# Nanobody edits against a Bacillota sulfur carrier protein

Target, a sulfur carrier protein from Bacillota: MEIEVRLFATFRVGRWMNKRLSFKDDAKIMDVLDYLGIKKEELGLVLVNGSYKEVDEKLNNEDILAIFPPVAGG

Starting nanobody, numbered sequentially along the chain: EVQLVESGGGLVQAGGSLGLSCSASGLISSIVITGWYRQAPGKQREFVARITSDGYAQYADTVKGRFTISRDNAKNTVYLQMNSLKPEDTAVYYCSSLTLEDEEYWGQGTLVTVSS

This is the structural model for those sequences.
């Protein structure tokens, strides 16, 4: 599947803002976090297509995954 | 563009309650997170609470159980209900919104003073 990943605040430092990535068809949000090297304690929240999701939920093809650090109100 | 306006600040005695409002106008449909931050004189700005556009809320540990963030989508307004206020809650409270395009907007701030 193809996922658009959007990184916010400190997560983009040394990385990128947006990138289209390929994953297996059964991938979950945590699989993307693992690929990026983002630890659970570094995570604030994730949105899939603008909706809050838990990291153990599955992704679908063409989903937009937005990843925020714990203090990313700004 | 998004414009944010805070209101509801004032002077309150310790143990009291105060409600803050953050009204949003402009291109508000792209907002995904709205939050409250506060800054006391001589201190760094700190996170208080944030809420997603679909209603998921997070709080700083220092305010859990005392503060409640909520939203009214019909009024494009986010609220911060502050209960059991302490003198250390004294600060300028700022509303902030973030869009899917990573555009960050801030209000002017509203002063909350908690007297002992």
């Amino acid at each position: 599947m193809e996922i658009e990943v959007r990184l916010f605040a400190t997560f983009r430092v040394g990385r990128w803002m947006n990138k289209r990535l390929s994953f297996k068809d059964d991938a979950k949000i945590m699989d993307v976090l693992d690929y990026l090297g983002i630890k659970k304690e570094e995570l604030g929240l994730v949105l899939v297509n603008g909706s809050y999701k838990e990291v153990d939920e599955k992704l679908n093809n063409e989903d937009i995954l937005a990843i925020f650090p714990p203090v990313a109100g700004g | 563009e998004v414009q944010l306006v805070e209101s509801g600040g004032g002077l309150v005695q310790a143990g009291g309650s105060l409600g803050l409002s953050c009204s949003a106008s402009g291109l508000i449909s792209s907002i995904v997170i709205t939050g409250w931050y506060r800054q006391a004189p001589g201190k760094q700005r700190e996170f208080v609470a944030r809420i997603t556009s679909d209603g998921y809320a997070q709080y700083a540990d220092t305010v859990k159980g005392r503060f409640t963030i909520s939203r009214d989508n019909a009024k494009n307004t986010v609220y911060l209900q502050m209960n059991s206020l302490k003198p250390e809650d004294t600060a300028v409270y700022y509303c902030s919104s973030l869009t899917l395009e990573d555009e960050e907007y801030w209000g002017q701030g509203t002063l909350v003073t908690v007297s002992s």

All structures and binding changes here were computed, not measured.

## CDR1 and CDR2 at target Leu47 and Tyr52

The variant combining Val32→Ile and Glu104→Phe reduced predicted binding relative to the parent sequence (the best design so far, initially the starting nanobody). Val32 in CDR1 had rested on target Leu47, while Glu104 in CDR3 had no stable contact. The variant could not be placed reliably, so the structure did not show which edit was responsible.

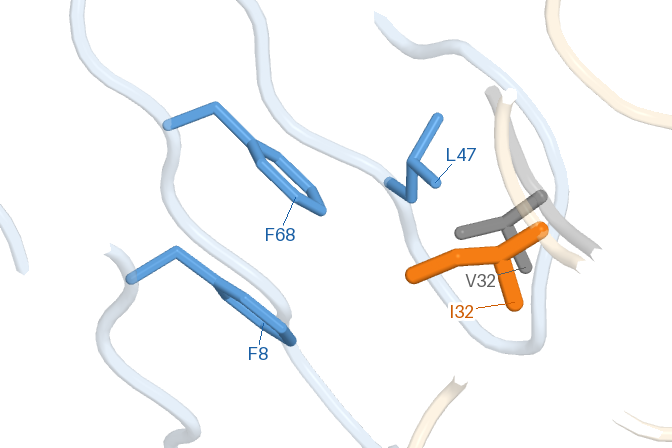
Val32→Ile near target Phe8, Leu47 and Phe68, with the old side chain gray, the new one orange and target residues blue. Each close-up shows one of several predicted models, with close polar atoms joined by dashes; the description keeps to bonds found in a majority of the models.

Introducing Tyr56→Leu with Glu104→Ser gave much looser predicted binding. Tyr56 in CDR2 had lain against target Tyr52, and the variant had no dependable binding mode. Losing the contact between two aromatic rings was a plausible cause, though the paired edits left this uncertain.

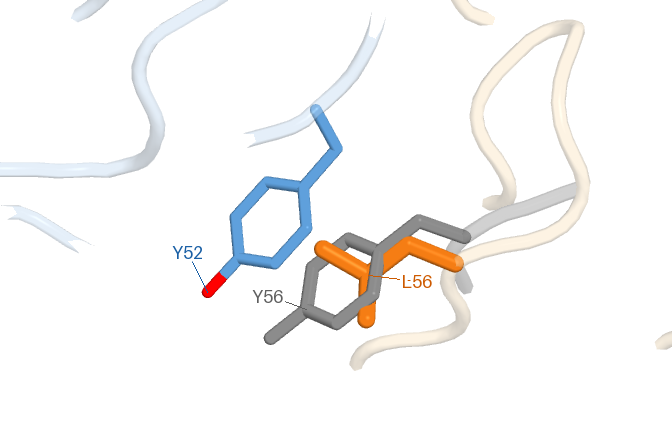
Tyr56→Leu beside target Tyr52.

Modeling suggested that with Tyr56→Trp and Leu100→Gly the binder lost affinity. Its placement became uncertain. Tryptophan offered target Tyr52 a bulkier ring, while glycine may have loosened the CDR3 backbone where Leu100 had hydrogen-bonded to target Arg6. Either could have caused the loss.

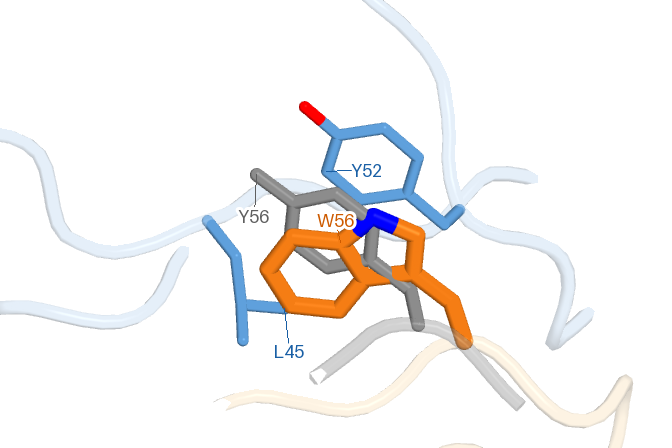
Tyr56→Trp near target Leu45 and Tyr52.

The Tyr56→Phe variant was predicted to bind on par with the parent sequence and was not carried forward. Phenylalanine kept the contact with target Tyr52, suggesting that the binder's tyrosine hydroxyl contributed little.

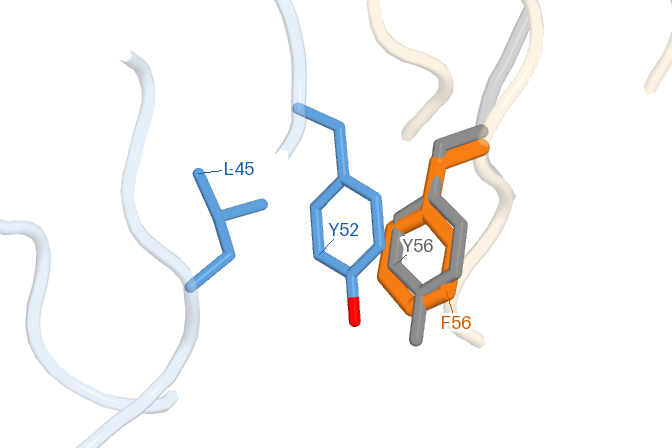
Tyr56→Phe near target Leu45 and Tyr52.

The computed verdict on Asp54→Lys was strongly detrimental. Asp54 in CDR2 had sat against target Ser51 and hydrogen-bonded to the backbone of target Tyr52. No clear pose emerged with lysine, whose long, positive side chain probably could not reproduce that close polar fit.

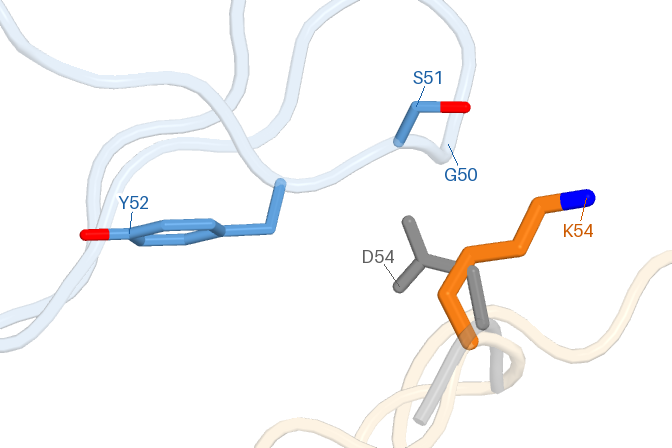
Asp54→Lys beside target Gly50, Ser51 and Tyr52.

The Asp54→Ile variant sharply reduced predicted binding and left the binder's position unresolved. Isoleucine's branched hydrocarbon side chain cannot form hydrogen bonds, which likely made it a poor partner for the target backbone.

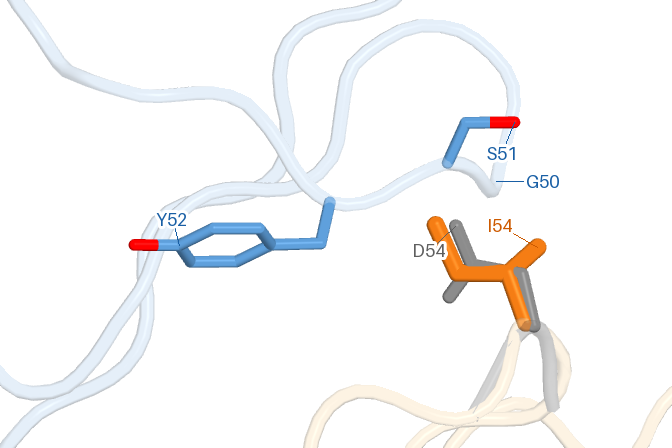
Asp54→Ile, overlaid on the parent sequence's pose, beside target Gly50, Ser51 and Tyr52.

Introducing Tyr56→Val led to far looser modeled binding, with no reliable docking arrangement. Valine was probably too short to replace a flat ring against target Tyr52.

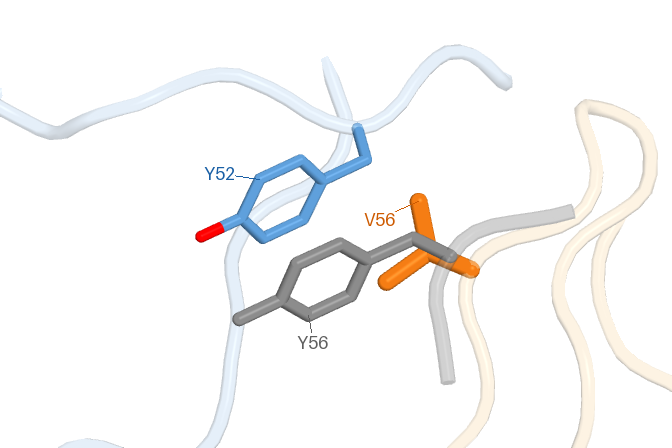
Tyr56→Val beside target Tyr52.

## CDR3 at target Arg12

Modeling suggested that Asp102→Leu cost the binder affinity. Asp102 had contacted target Phe8 and formed a salt bridge with Arg12 in a target helix. The variant's contacts could not be established, but leucine has no charge to pair with arginine, a likely reason for the loss.

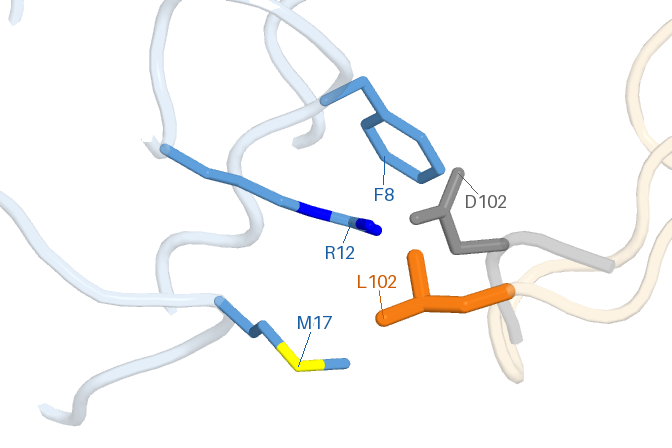
Asp102→Leu near target Phe8, Arg12 and Met17.

## CDR2 and the base of CDR3

The variant carrying Asp54→Asn and Tyr56→Asn was predicted to bind far more loosely than the parent sequence. Both original residues had engaged target Tyr52, one through a hydrogen bond to its backbone and the other through packing. No convincing complex formed in the model. Loss of the ring fitted the earlier results, but this variant could not separate the edits.

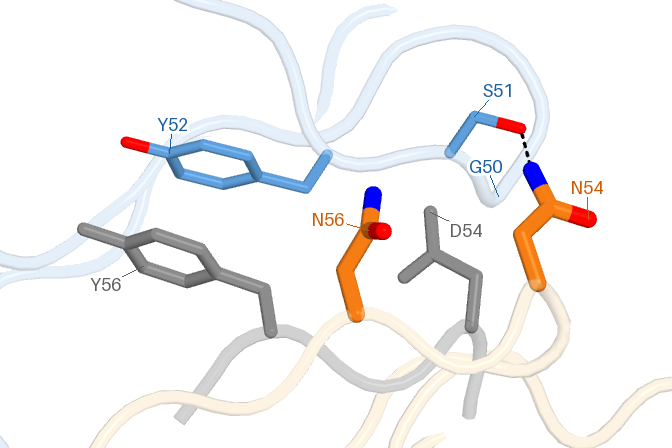
Asp54→Asn and Tyr56→Asn beside target Gly50, Ser51 and Tyr52.

For Tyr56→Asp, the computed verdict was strongly detrimental, and the binder could not be positioned with confidence. A small, charged side chain presumably offered target Tyr52 little packing surface and was costly to bury.

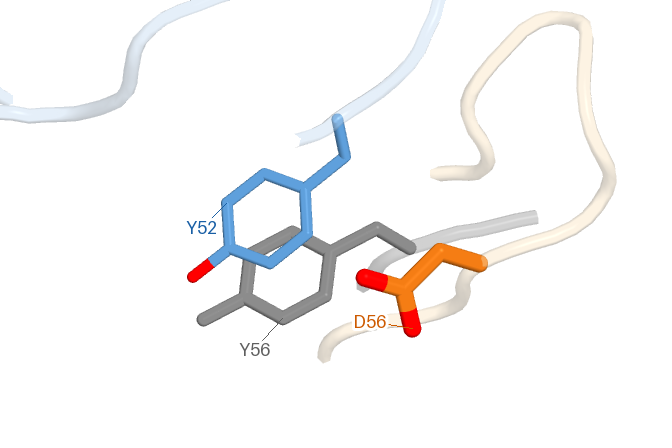
Tyr56→Asp beside target Tyr52.

The Ser96→Gly variant did essentially nothing to predicted binding, and the parent sequence stayed unchanged. At this position, near the base of CDR3, neither serine nor glycine made a lasting target contact.

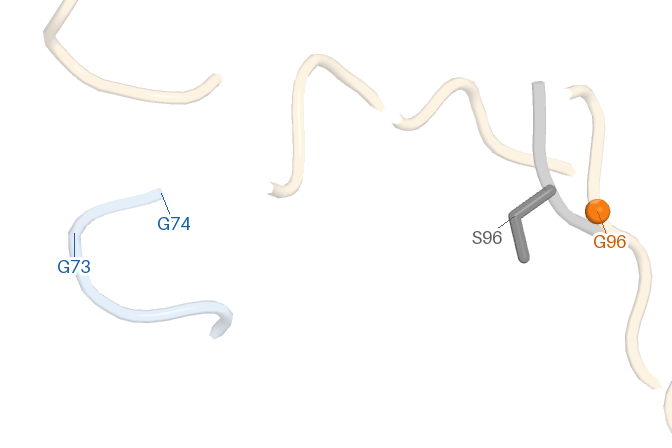
Ser96→Gly with target Gly73 and Gly74.

Introducing Gln58→Ile gave looser predicted binding. Gln58 in CDR2 had hydrogen-bonded to the backbone of target Gly44. The new pose was uncertain, but removing the side-chain amide probably sacrificed that bond.

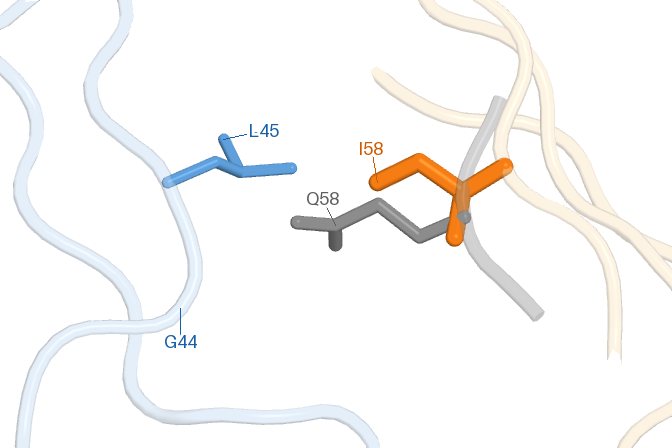
Gln58→Ile near target Gly44 and Leu45.

## The loops around target Gly50

Modeling suggested that with Ser30→Arg and Ser53→Arg the binder gained affinity, and this variant became the parent sequence. Position 30 in CDR1 had no persistent contact before or after. In CDR2, Ser53 had grazed target Gly50, and Arg53 only brushed target Asn49 and Gly50. Elsewhere, binder Glu101 gained a salt bridge with target Arg6. The arginines' own contacts did not explain the gain, which may have been indirect and could not be assigned to either edit.

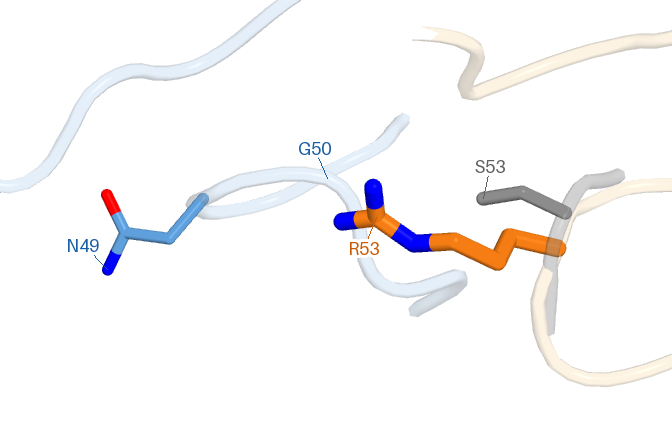
Ser53→Arg near target Asn49 and Gly50.

The Leu100→Phe variant was predicted to bind much more loosely than the new parent sequence. Phe100 leaned on target Gly50, and the backbone hydrogen bond from this position to target Arg6 was gone. Accommodating the ring may have shifted CDR3, so a side chain can matter even where the backbone makes the contact.

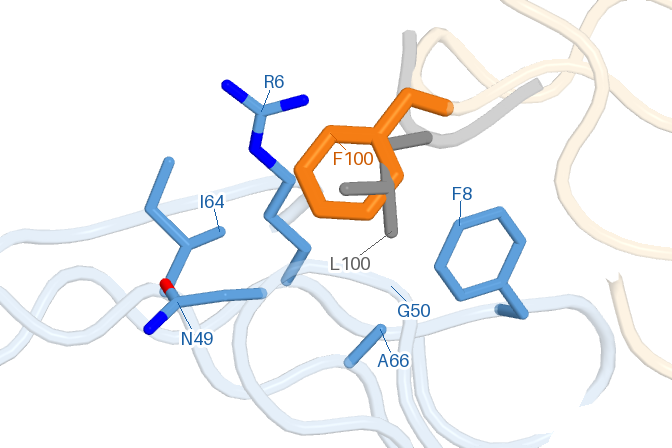
Leu100→Phe among target Arg6, Phe8, Asn49, Gly50, Ile64 and Ala66.

The computed verdict on Asp54→Asn alone was beneficial, and the edit joined both arginines in the parent sequence. Asn54 kept the contact with target Ser51 and the hydrogen bond to the backbone of target Tyr52, and now also packed against that tyrosine. Binder Val32 gained a contact with target Gly50, as did binder Thr52 with target Tyr52.

Asparagine preserves aspartate's size and can hydrogen-bond without carrying a charge, which may have let CDR2 settle closer. The result pointed to Tyr56→Asn as the likely problem in the earlier pair, although that variant also lacked the arginines.

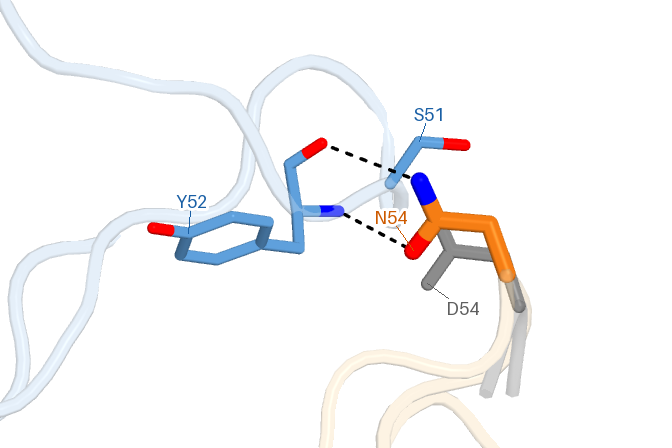
Asp54→Asn beside target Ser51 and Tyr52.

## CDR2 over target Leu45 and Leu47

The Thr52→Leu variant greatly reduced predicted binding. Binder Thr52 had nestled against target Leu47 and Tyr52, and no trustworthy pose remained with leucine. Despite those hydrophobic neighbors, the site may have been too tight for a larger side chain.

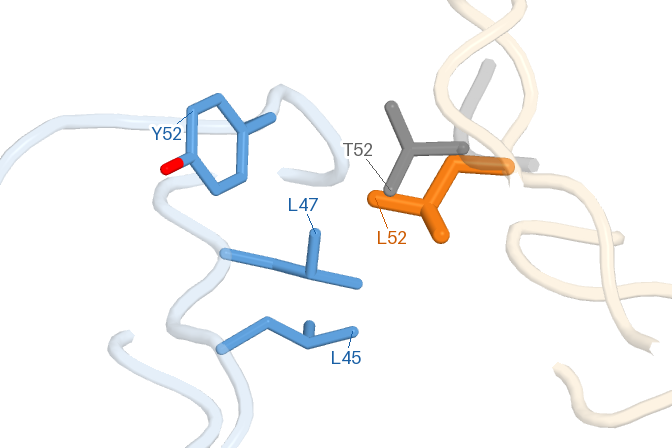
Thr52→Leu near target Leu45, Leu47 and Tyr52.

Introducing Arg50→Gly with Thr99→Val gave far looser modeled binding and no well-defined complex. Arg50 in CDR2 had lain against target Leu45 and Val71 and hydrogen-bonded to the backbone of target Pro69, whereas Thr99 in CDR3 had only skimmed target Phe8. Removing the arginine seemed the likelier cause, though neither edit was tested alone.

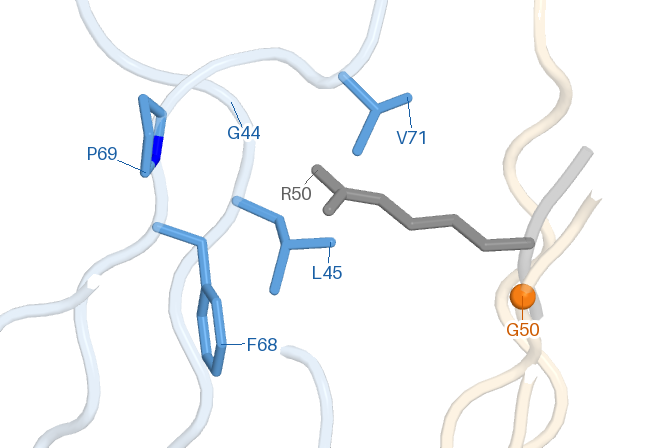
Arg50→Gly near target Gly44, Leu45, Phe68, Pro69 and Val71.

## The whole interface

The best design carried Ser30→Arg, Ser53→Arg and Asp54→Asn. It was predicted to bind far better than the starting nanobody, and its interface was modeled with moderate confidence.

Final sequence: EVQLVESGGGLVQAGGSLGLSCSASGLISRIVITGWYRQAPGKQREFVARITRNGYAQYADTVKGRFTISRDNAKNTVYLQMNSLKPEDTAVYYCSSLTLEDEEYWGQGTLVTVSS

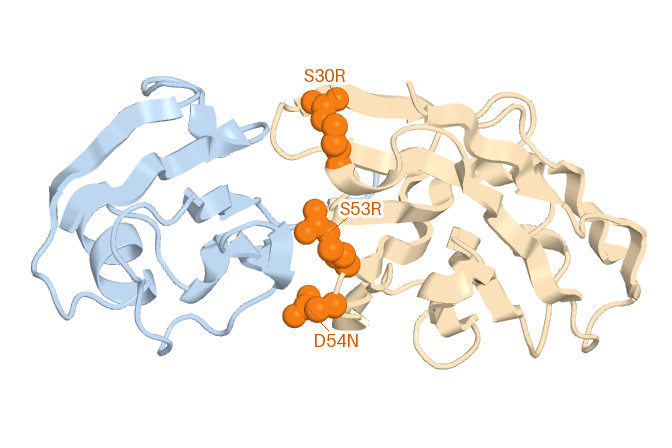
The final complex, with the target pale blue, the binder pale orange and the side chains that differ from the start as orange spheres.

The predictions favored a binder that covered the target's hydrophobic strand residues while making specific polar contacts around them. Binder Val32, Ile33 and Leu98 together covered target Leu47, Phe68 and Phe8, and framework Phe47 met target Val71, though none was edited alone.

In CDR2, they favored a six-membered aromatic ring at 56, either tyrosine or phenylalanine, and a compact hydrogen-bonding residue at 54, with asparagine ahead of aspartate. They also favored keeping the small Thr52, along with Gln58 and probably Arg50 to reach the target backbone. In CDR3, the preferred arrangement held the Leu100 backbone at target Arg6 and paired acidic Glu101 and Asp102 with target Arg6 and Arg12, respectively. Arginines at binder positions 30 and 53 were favored as a pair, for unclear reasons.

On the binder, the predictions argued against non-aromatic residues at 56, lysine or isoleucine at 54, added bulk at 52 or 100, and hydrophobic replacements for the polar contacts at 58 and 102.